# Side-chain replacements in a nanobody against a Helicobacter DUF177 protein

The site on this Helicobacter DUF177 domain-containing protein posed a mixed chemical problem. Its strands displayed aromatic and aliphatic side chains among lysines and glutamates, so a nanobody had to cover nonpolar surface without leaving nearby charges unpaired. All structures and binding effects described here came from computation rather than experiment.

Target sequence: MRIAFRKVYSGPKEIHCELDVDSSYIDEHEKAFLSGNIERVSPKLVKFQGKLYAKLELICVKSGEPFYKVIEQDLTLYFSDGIWNIQSQTLAIESLDVIEFFDGFIDFDFVLKSEIESIRLDYNVKE

Starting nanobody: QVQLVESGGGLVQSGDSLRLSCTASGRISDFVLMGWYRQAPGKRRELVADIWVPGTASYADSVKGRFTISRDNTKDTVYLQMNSLKPEDTAVYYCNAYRARSDLDYWGKGTQVTVSS

Predicted structure:
Amino acid sequence: MRIAFRKVYSGPKEIHCELDVDSSYIDEHEKAFLSGNIERVSPKLVKFQGKLYAKLELICVKSGEPFYKVIEQDLTLYFSDGIWNIQSQTLAIESLDVIEFFDGFIDFDFVLKSEIESIRLDYNVKE
Amino acid sequence: QVQLVESGGGLVQSGDSLRLSCTASGRISDFVLMGWYRQAPGKRRELVADIWVPGTASYADSVKGRFTISRDNTKDTVYLQMNSLKPEDTAVYYCNAYRARSDLDYWGKGTQVTVSS
Repeated sequence: MRIAFRKVYSGPKEIHCELDVDSSYIDEHEKAFLSGNIERVSPKLVKFQGKLYAKLELICVKSGEPFYKVIEQDLTLYFSDGIWNIQSQTLAIESLDVIEFFDGFIDFDFVLKSEIESIRLDYNVKE
Repeated sequence: QVQLVESGGGLVQSGDSLRLSCTASGRISDFVLMGWYRQAPGKRRELVADIWVPGTASYADSVKGRFTISRDNTKDTVYLQMNSLKPEDTAVYYCNAYRARSDLDYWGKGTQVTVSS
């Protein structure tokens, strides 16, 4: 799913973005989606606030064996329409997780794939 | 301890409808994912339908368009509406609930659904 920066307004608007099974990042037994709100916080900046929901097959780092995990994770992200230069901004925004896009669209498939990849590369242990 | 109690199973004829209910002894809003699995004799337990806390549902291909999962948080109950039942739907149907914070899942004891031709 892709959302145009120009169509995002200052009031919160509910969104739901699901990663397709055909994406090569999840299979038919897995699931990943975002549920939350987007809103414009400045002329170039959009905020997402919500949750990541996923069911993923992960590899236990201790045993090497696969296991499924159901994930519900709070997620706050900032998206920039083009280059984000915090030194020229007056907003007190943490710079760590501003994701830049350069074609006028927020690409939520890219966002979802990035979050899933981070989870798969983390220390996963079947408890 | 949470207990899940299934009801609504029975013997019906092909083309009939049934509605399964799964009532939790606690609040179902605490479970990020609830669903229905089924197991026919000699087969593995398979997912039929599940529903996430924001209301997103998924279905096995074999039941799409015939079955509908829903949840009612005020009654702490998850439903499976089964329409156009086929003999191939004959199985024990199990309710499942998953609490992500504790990484625990819970299973009901199951309810038998038998569809005769």

Residues were numbered sequentially along each chain, not by an antibody scheme. Initially, the binder's CDR2 loop lay across the target's Phe33 and Tyr53, while CDR1 and CDR3 residues touched the target's Val70. Every replacement was made in the binder, and each round was compared with the reference, the best design up to that point.

## Round 1: Val53Ile, Pro54Gly, Ser58Tyr and Tyr98Ile

These replacements gave a poorer predicted binder. In the reference, CDR2 residues Val53 and Pro54 rested on the target's Tyr53, with Pro54 also covering Phe33. Ser58 hydrogen-bonded to the target's Lys31, and CDR3 Tyr98 lay against its Val70. The variant could not be placed reliably, and no single replacement could be blamed.

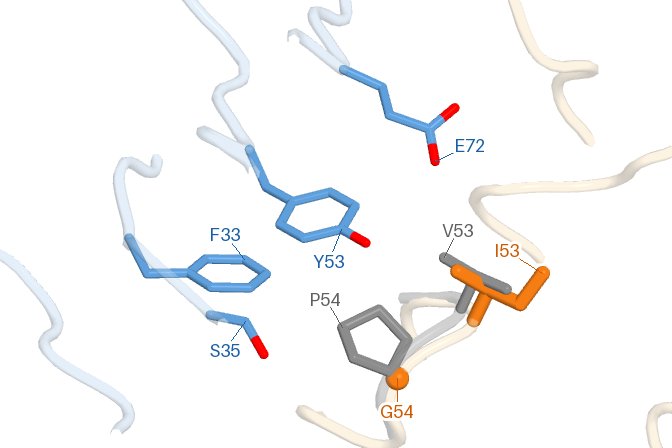
Pro54Gly and Val53Ile overlaid on the earlier pose near target Phe33, Tyr53 and Glu72, with old side chains gray, new ones orange and target residues blue. Only one of the repeated predictions is pictured each time, with dashes for its possible hydrogen bonds; only those that persist from model to model count as bonds in the text.

## Round 2: Trp52Glu

Predicted affinity fell with Trp52Glu. This CDR2 tryptophan had spread across the target's Lys31, Phe33, Tyr53, Ala54, Lys55 and Val70, whereas the glutamate variant had no dependable pose. A small, charged side chain probably could not substitute for the broad indole ring, even with lysines nearby.

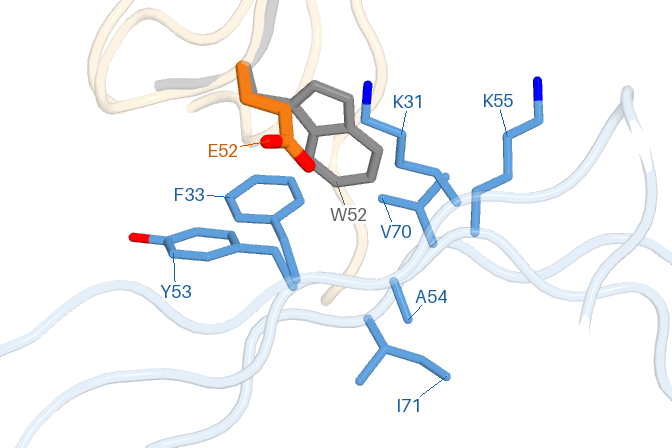
Trp52Glu overlaid on the earlier pose among target Lys31, Phe33, Tyr53, Lys55 and Val70.

## Round 3: Val53His

Val53His was less likely to bind, by the model. Valine had made a nonpolar contact with the target's Tyr53, and with histidine the binding position became uncertain. The rigid, polar ring may have fitted this spot poorly.

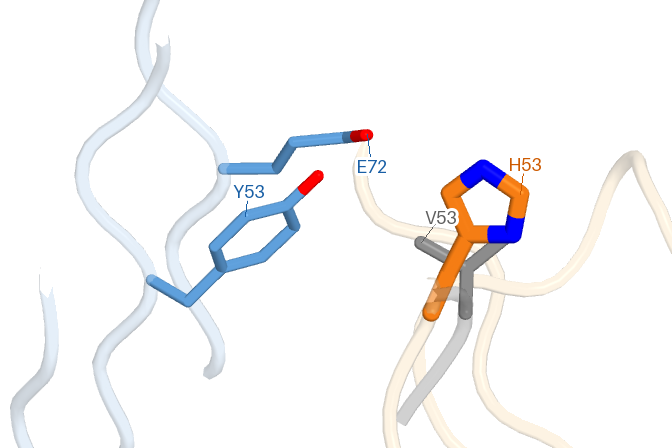
Val53His overlaid on the earlier pose beside target Tyr53 and Glu72.

## Round 4: Val53Ile

Alone, Val53Ile scored below the reference. Isoleucine preserved the greasy, branched character of the valine that had touched the target's Tyr53, yet no reliable complex emerged. The contacts did not explain this sensitivity to one added carbon.

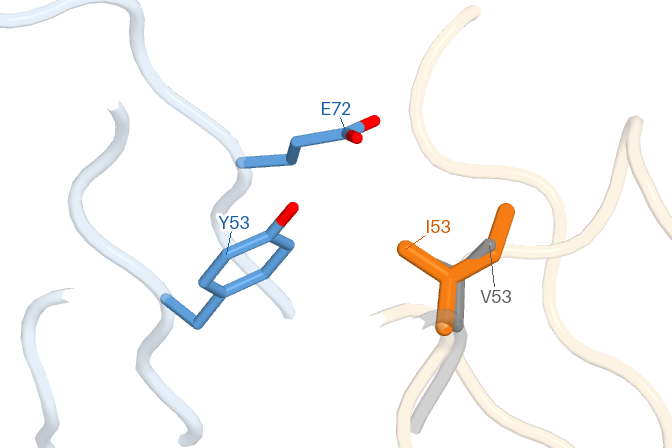
Val53Ile overlaid on the earlier pose next to target Tyr53 and Glu72.

## Round 5: Ser58Thr and Ala100Ser

This pair was predicted to bind far more tightly and became the reference. Thr58 kept the hydrogen bond to the target's Lys31. In CDR3, Ala100 had only grazed the target's Val70 and Glu72, but Ser100 hydrogen-bonded to Glu72. The binder's Arg101 also gained a backbone-to-backbone bond with Val70 and a bond to the Glu72 backbone, while its Tyr98 reached the target's Lys55. The new hydroxyl plausibly helped seat CDR3 along the strand, although neither replacement was tested alone.

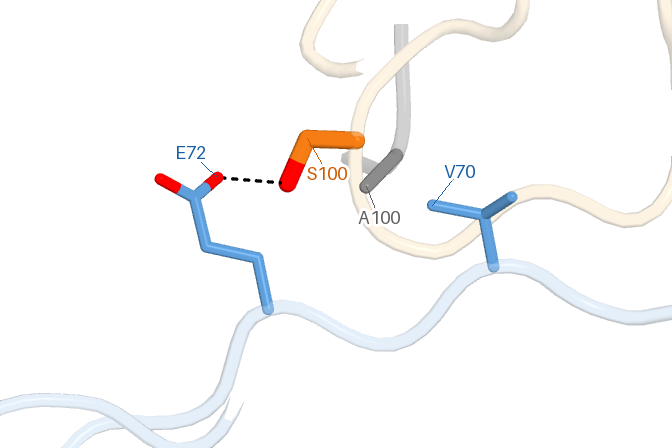
Ala100Ser beside target Val70 and Glu72.

## Round 6: Ser100Trp, Arg101Lys, Ser102Thr and Asp103Pro

Predicted affinity dropped sharply with this CDR3 set. The original residues had hydrogen-bonded to the target's Glu72 (binder positions 100 and 101), the Val70 backbone (101 and 102) and the Glu127 backbone (103). No trustworthy pose remained. Tryptophan removed a small hydroxyl and proline removed a backbone NH, and either could have disrupted this network.

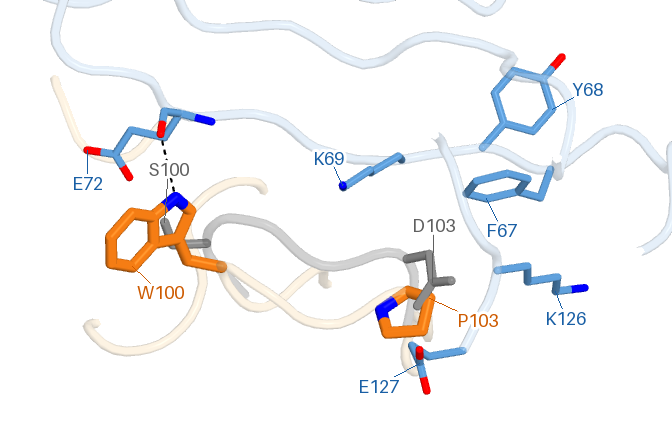
Asp103Pro and Ser100Trp with target Phe67, Lys69, Glu72, Lys126 and Glu127.

## Round 7: Pro54Gly and Tyr98Trp

Predicted binding was essentially unchanged, so the reference was kept. Gly54 gave up proline's contacts with the target's Phe33 and Tyr53. Trp98 retained tyrosine's contacts with the target's Lys55 and Val70 and extended to Tyr68. A loss and a gain may have cancelled, or both may have mattered little.

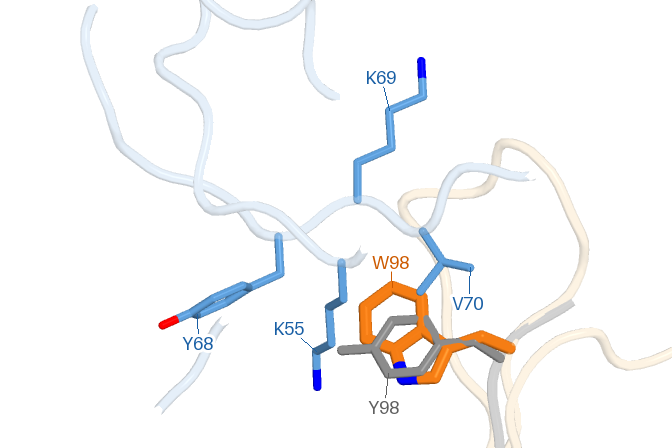
Tyr98Trp against target Lys55, Tyr68 and Val70.

## Round 8: Ser100Phe and Arg101Glu

The variant was a much poorer predicted binder. Ser100 and Arg101 had tied CDR3 to the target's Val70 and Glu72, and without them the model found no convincing placement. Phenylalanine could not supply serine's hydrogen bond, and glutamate would have brought negative charge near Glu72. Their separate effects were unresolved.

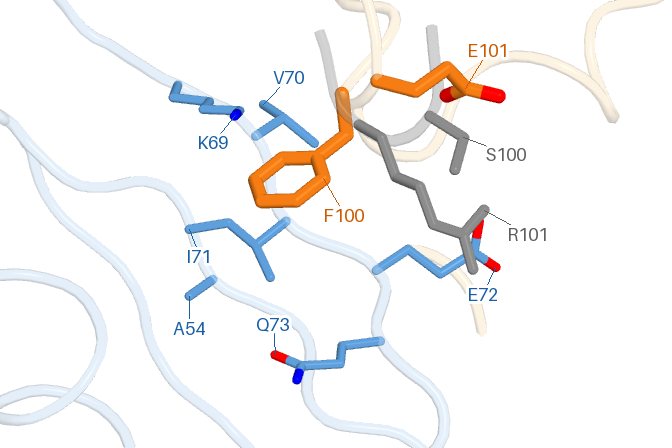
Ser100Phe and Arg101Glu overlaid on the earlier pose along target Val70, Ile71, Glu72 and Gln73.

## Round 9: Ala57Glu and Asp103Leu

Together, these scored far below the reference. CDR2 Glu57, like alanine, merely brushed the target's Lys31 and formed no salt bridge. Leu103 still touched the target's Phe67, Lys126 and Glu127, but lost aspartate's Lys69 contact and the hydrogen bond to the Glu127 backbone. Elsewhere, the binder's Tyr98 left Lys55, Arg101 lost its bond to Glu72, and Ser102 lost its backbone bond to Val70, suggesting a general loosening of CDR3.

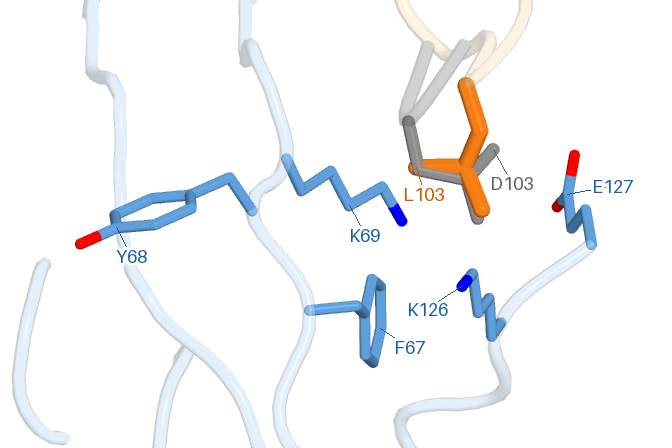
Asp103Leu near target Phe67, Lys69, Lys126 and Glu127.

## Round 10: Val53Arg

Val53Arg raised predicted affinity and was carried forward. In the reference, Val53 no longer made a consistent target contact, whereas arginine lay against the target's Glu72 and formed a salt bridge with it. The binder's Ser100 and Arg101 lost their hydrogen bonds to that glutamate, but the ion pair apparently outweighed this. Arginine offered reach and a full positive charge that isoleucine and histidine lacked, although those had been tested in the starting design.

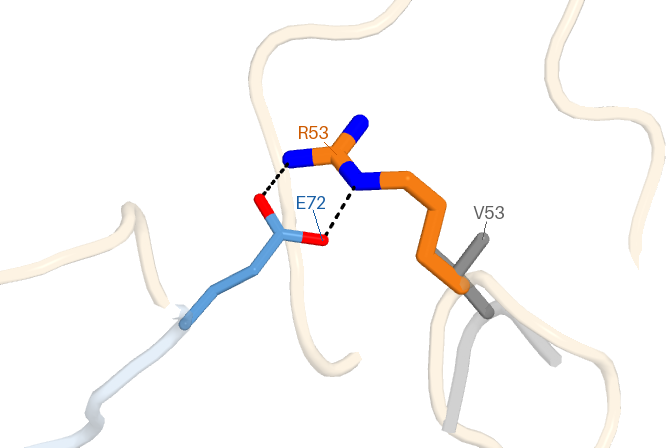
Val53Arg beside target Glu72.

## Round 11: Thr56Val, Ala57Thr, Arg101Asn and Ser102Thr

This combination was a better predicted binder and became the reference. In CDR2, Val56 covered the target's His16 and Phe33 as threonine had, but with a wholly nonpolar side chain. Thr57 turned a glancing contact with the target's Lys31 into a hydrogen bond from its own backbone. In CDR3, Asn101 kept the backbone pairing with the target's Val70 and regained the bond to the Glu72 backbone. Ser102 had only skimmed the strand, but Thr102 bonded to the Val70 backbone and to the target's Glu127.

The binder's Ser100 also recovered its bond to Glu72, while Arg53 kept its salt bridge but no longer packed there. The binder's Asp103 pressed against the like-charged Glu127. The fuller hydrogen-bond network probably outweighed these costs, though no replacement could be credited individually.

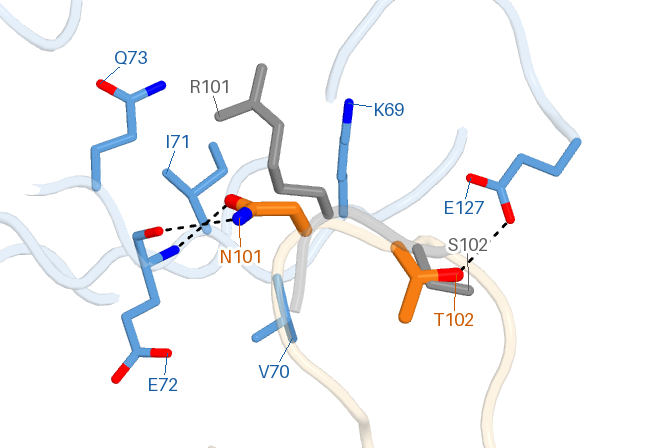
Arg101Asn and Ser102Thr with target Val70, Glu72 and Glu127.

## Round 12: Thr102Ser

Restoring serine left predicted affinity about level, and threonine was retained. Ser102 kept the backbone bond with the target's Val70 but lost the bond to Glu127, while the binder's Asp103 gained contact with the target's Lys69. Threonine's extra bond therefore seemed dispensable, and unlikely to explain the previous gain by itself.

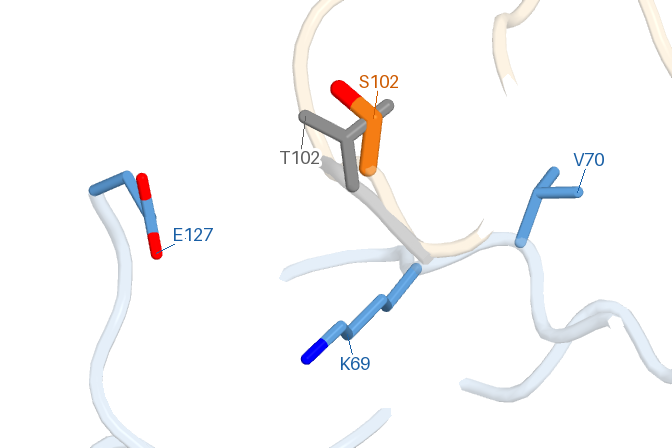
Thr102Ser near target Lys69, Val70 and Glu127.

## Round 13: Leu33Ile, Pro54Met, Arg99Leu and Leu104Pro

With these replacements, the nanobody was far less likely to bind, by the model. Only Pro54 had been firmly engaged, on the target's Phe33 and Tyr53. CDR1 Leu33 had lightly touched the target's Lys55 and Val70, and CDR3 Arg99 and Leu104 had grazed Val70 and Glu127, respectively. The variant had no well-defined pose. Altered loop shape was a possible cause, but the contacts identified no culprit.

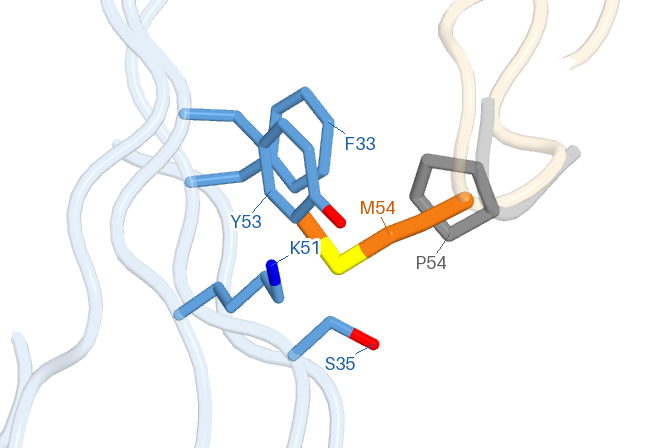
Pro54Met overlaid on the earlier pose near target Phe33, Ser35 and Tyr53.

## Round 14: Val32Ile

Val32Ile was predicted to bind more weakly. Both CDR1 side chains sat against the target's Tyr53, Val70 and Glu72, so the contacts did not account for the decline. The extra carbon may have crowded a space that valine already filled.

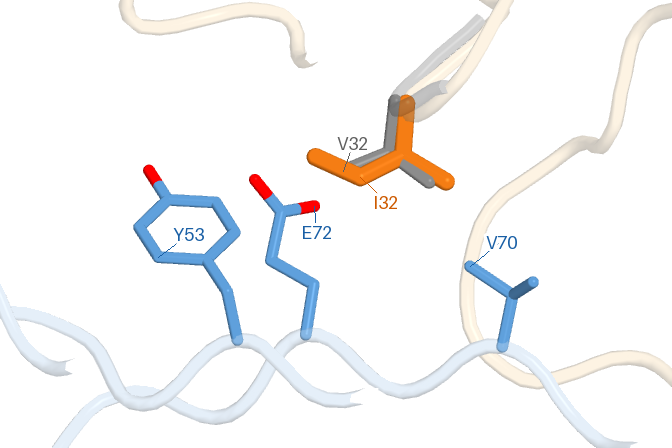
Val32Ile against target Tyr53, Val70 and Glu72.

## Round 15: Pro54Ile, Thr57Asp, Tyr98Trp and Asp103Trp

This variant scored about the same as the reference and was not adopted. Ile54 preserved contact with the target's Phe33 and Tyr53, while Asp57 lost the backbone bond to its Lys31. Trp98 again added the target's Tyr68, and the binder's Ser100 settled against Glu72. Trp103 maintained contact with the target's Phe67, Lys126 and Glu127, kept the bond to the Glu127 backbone, and removed the pairing of like charges. Aspartate was thus not essential at 103, although gains and losses may have offset each other.

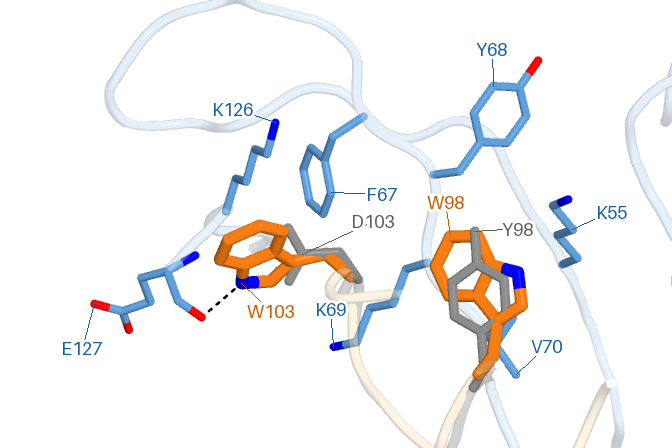
Asp103Trp and Tyr98Trp among target Lys55, Phe67, Tyr68, Val70, Lys126 and Glu127.

## Round 16: Pro54Glu and Leu104Arg

Predicted affinity fell steeply. Glu54 stayed on the target's Phe33 and Tyr53 and even hydrogen-bonded to the tyrosine, while Arg104 lost leucine's faint contact with the target's Glu127. The binder's Val56, Tyr98 and Asp103 lost packing against His16, Lys55 and Glu127, respectively. Placing a carboxylate on an aromatic patch may have cost more than its hydrogen bond returned, but arginine could also have contributed.

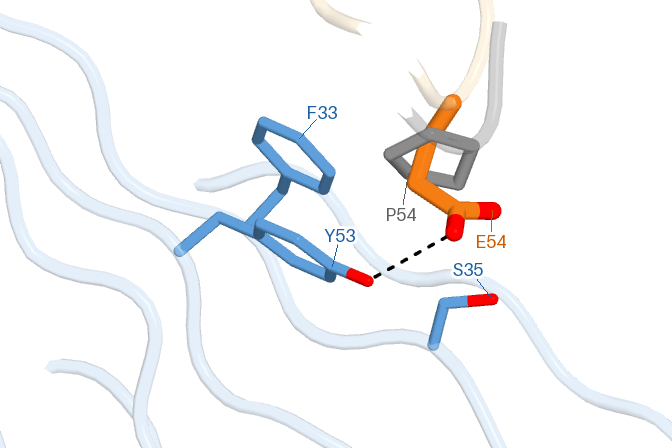
Pro54Glu beside target Phe33, Ser35 and Tyr53.

## The resulting design and the target's preferences

The best design came from round 11 and carried Val53Arg, Thr56Val, Ala57Thr, Ser58Thr, Ala100Ser, Arg101Asn and Ser102Thr. It was predicted to bind far more tightly than the starting nanobody, with a confidently modelled interface that included a hydrogen bond from framework Tyr37 to the target's Lys55.

Final nanobody: QVQLVESGGGLVQSGDSLRLSCTASGRISDFVLMGWYRQAPGKRRELVADIWRPGVTTYADSVKGRFTISRDNTKDTVYLQMNSLKPEDTAVYYCNAYRSNTDLDYWGKGTQVTVSS

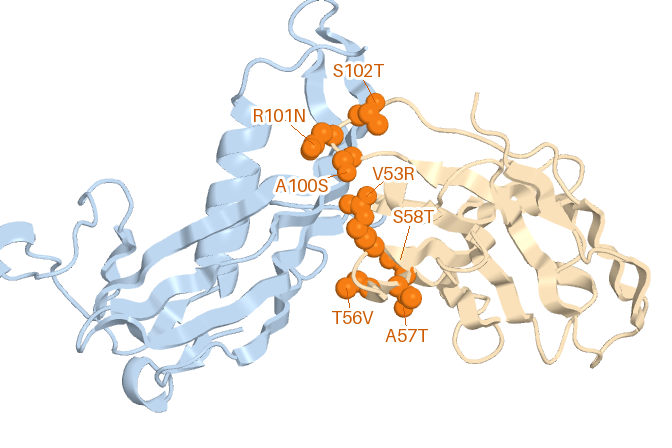
The whole final complex, with the target pale blue, the binder pale orange and side chains that differ from the start as orange spheres.

The predictions favored a nonpolar core on the target's Phe33, Tyr53 and Val70, built from binder Trp52, a compact Val32, nonpolar residues at 54 and 56, and an aromatic ring at 98. Around it, they favored Arg53 and a small hydroxyl at 100 facing the target's Glu72, with Thr57 and Thr58 bonding to its Lys31. Binder positions 101 and 102 paired with the Val70 backbone, and either serine or threonine served at 102. Position 103 accommodated aspartate or tryptophan, both bonding to the target's Glu127 backbone.

The predictions disfavored glutamate at binder position 52, isoleucine at 32, and isoleucine or histidine at 53. On weaker evidence from combined replacements, they also argued against bulky rings at 100, glutamate at 54 or 101, and proline at 103 or 104.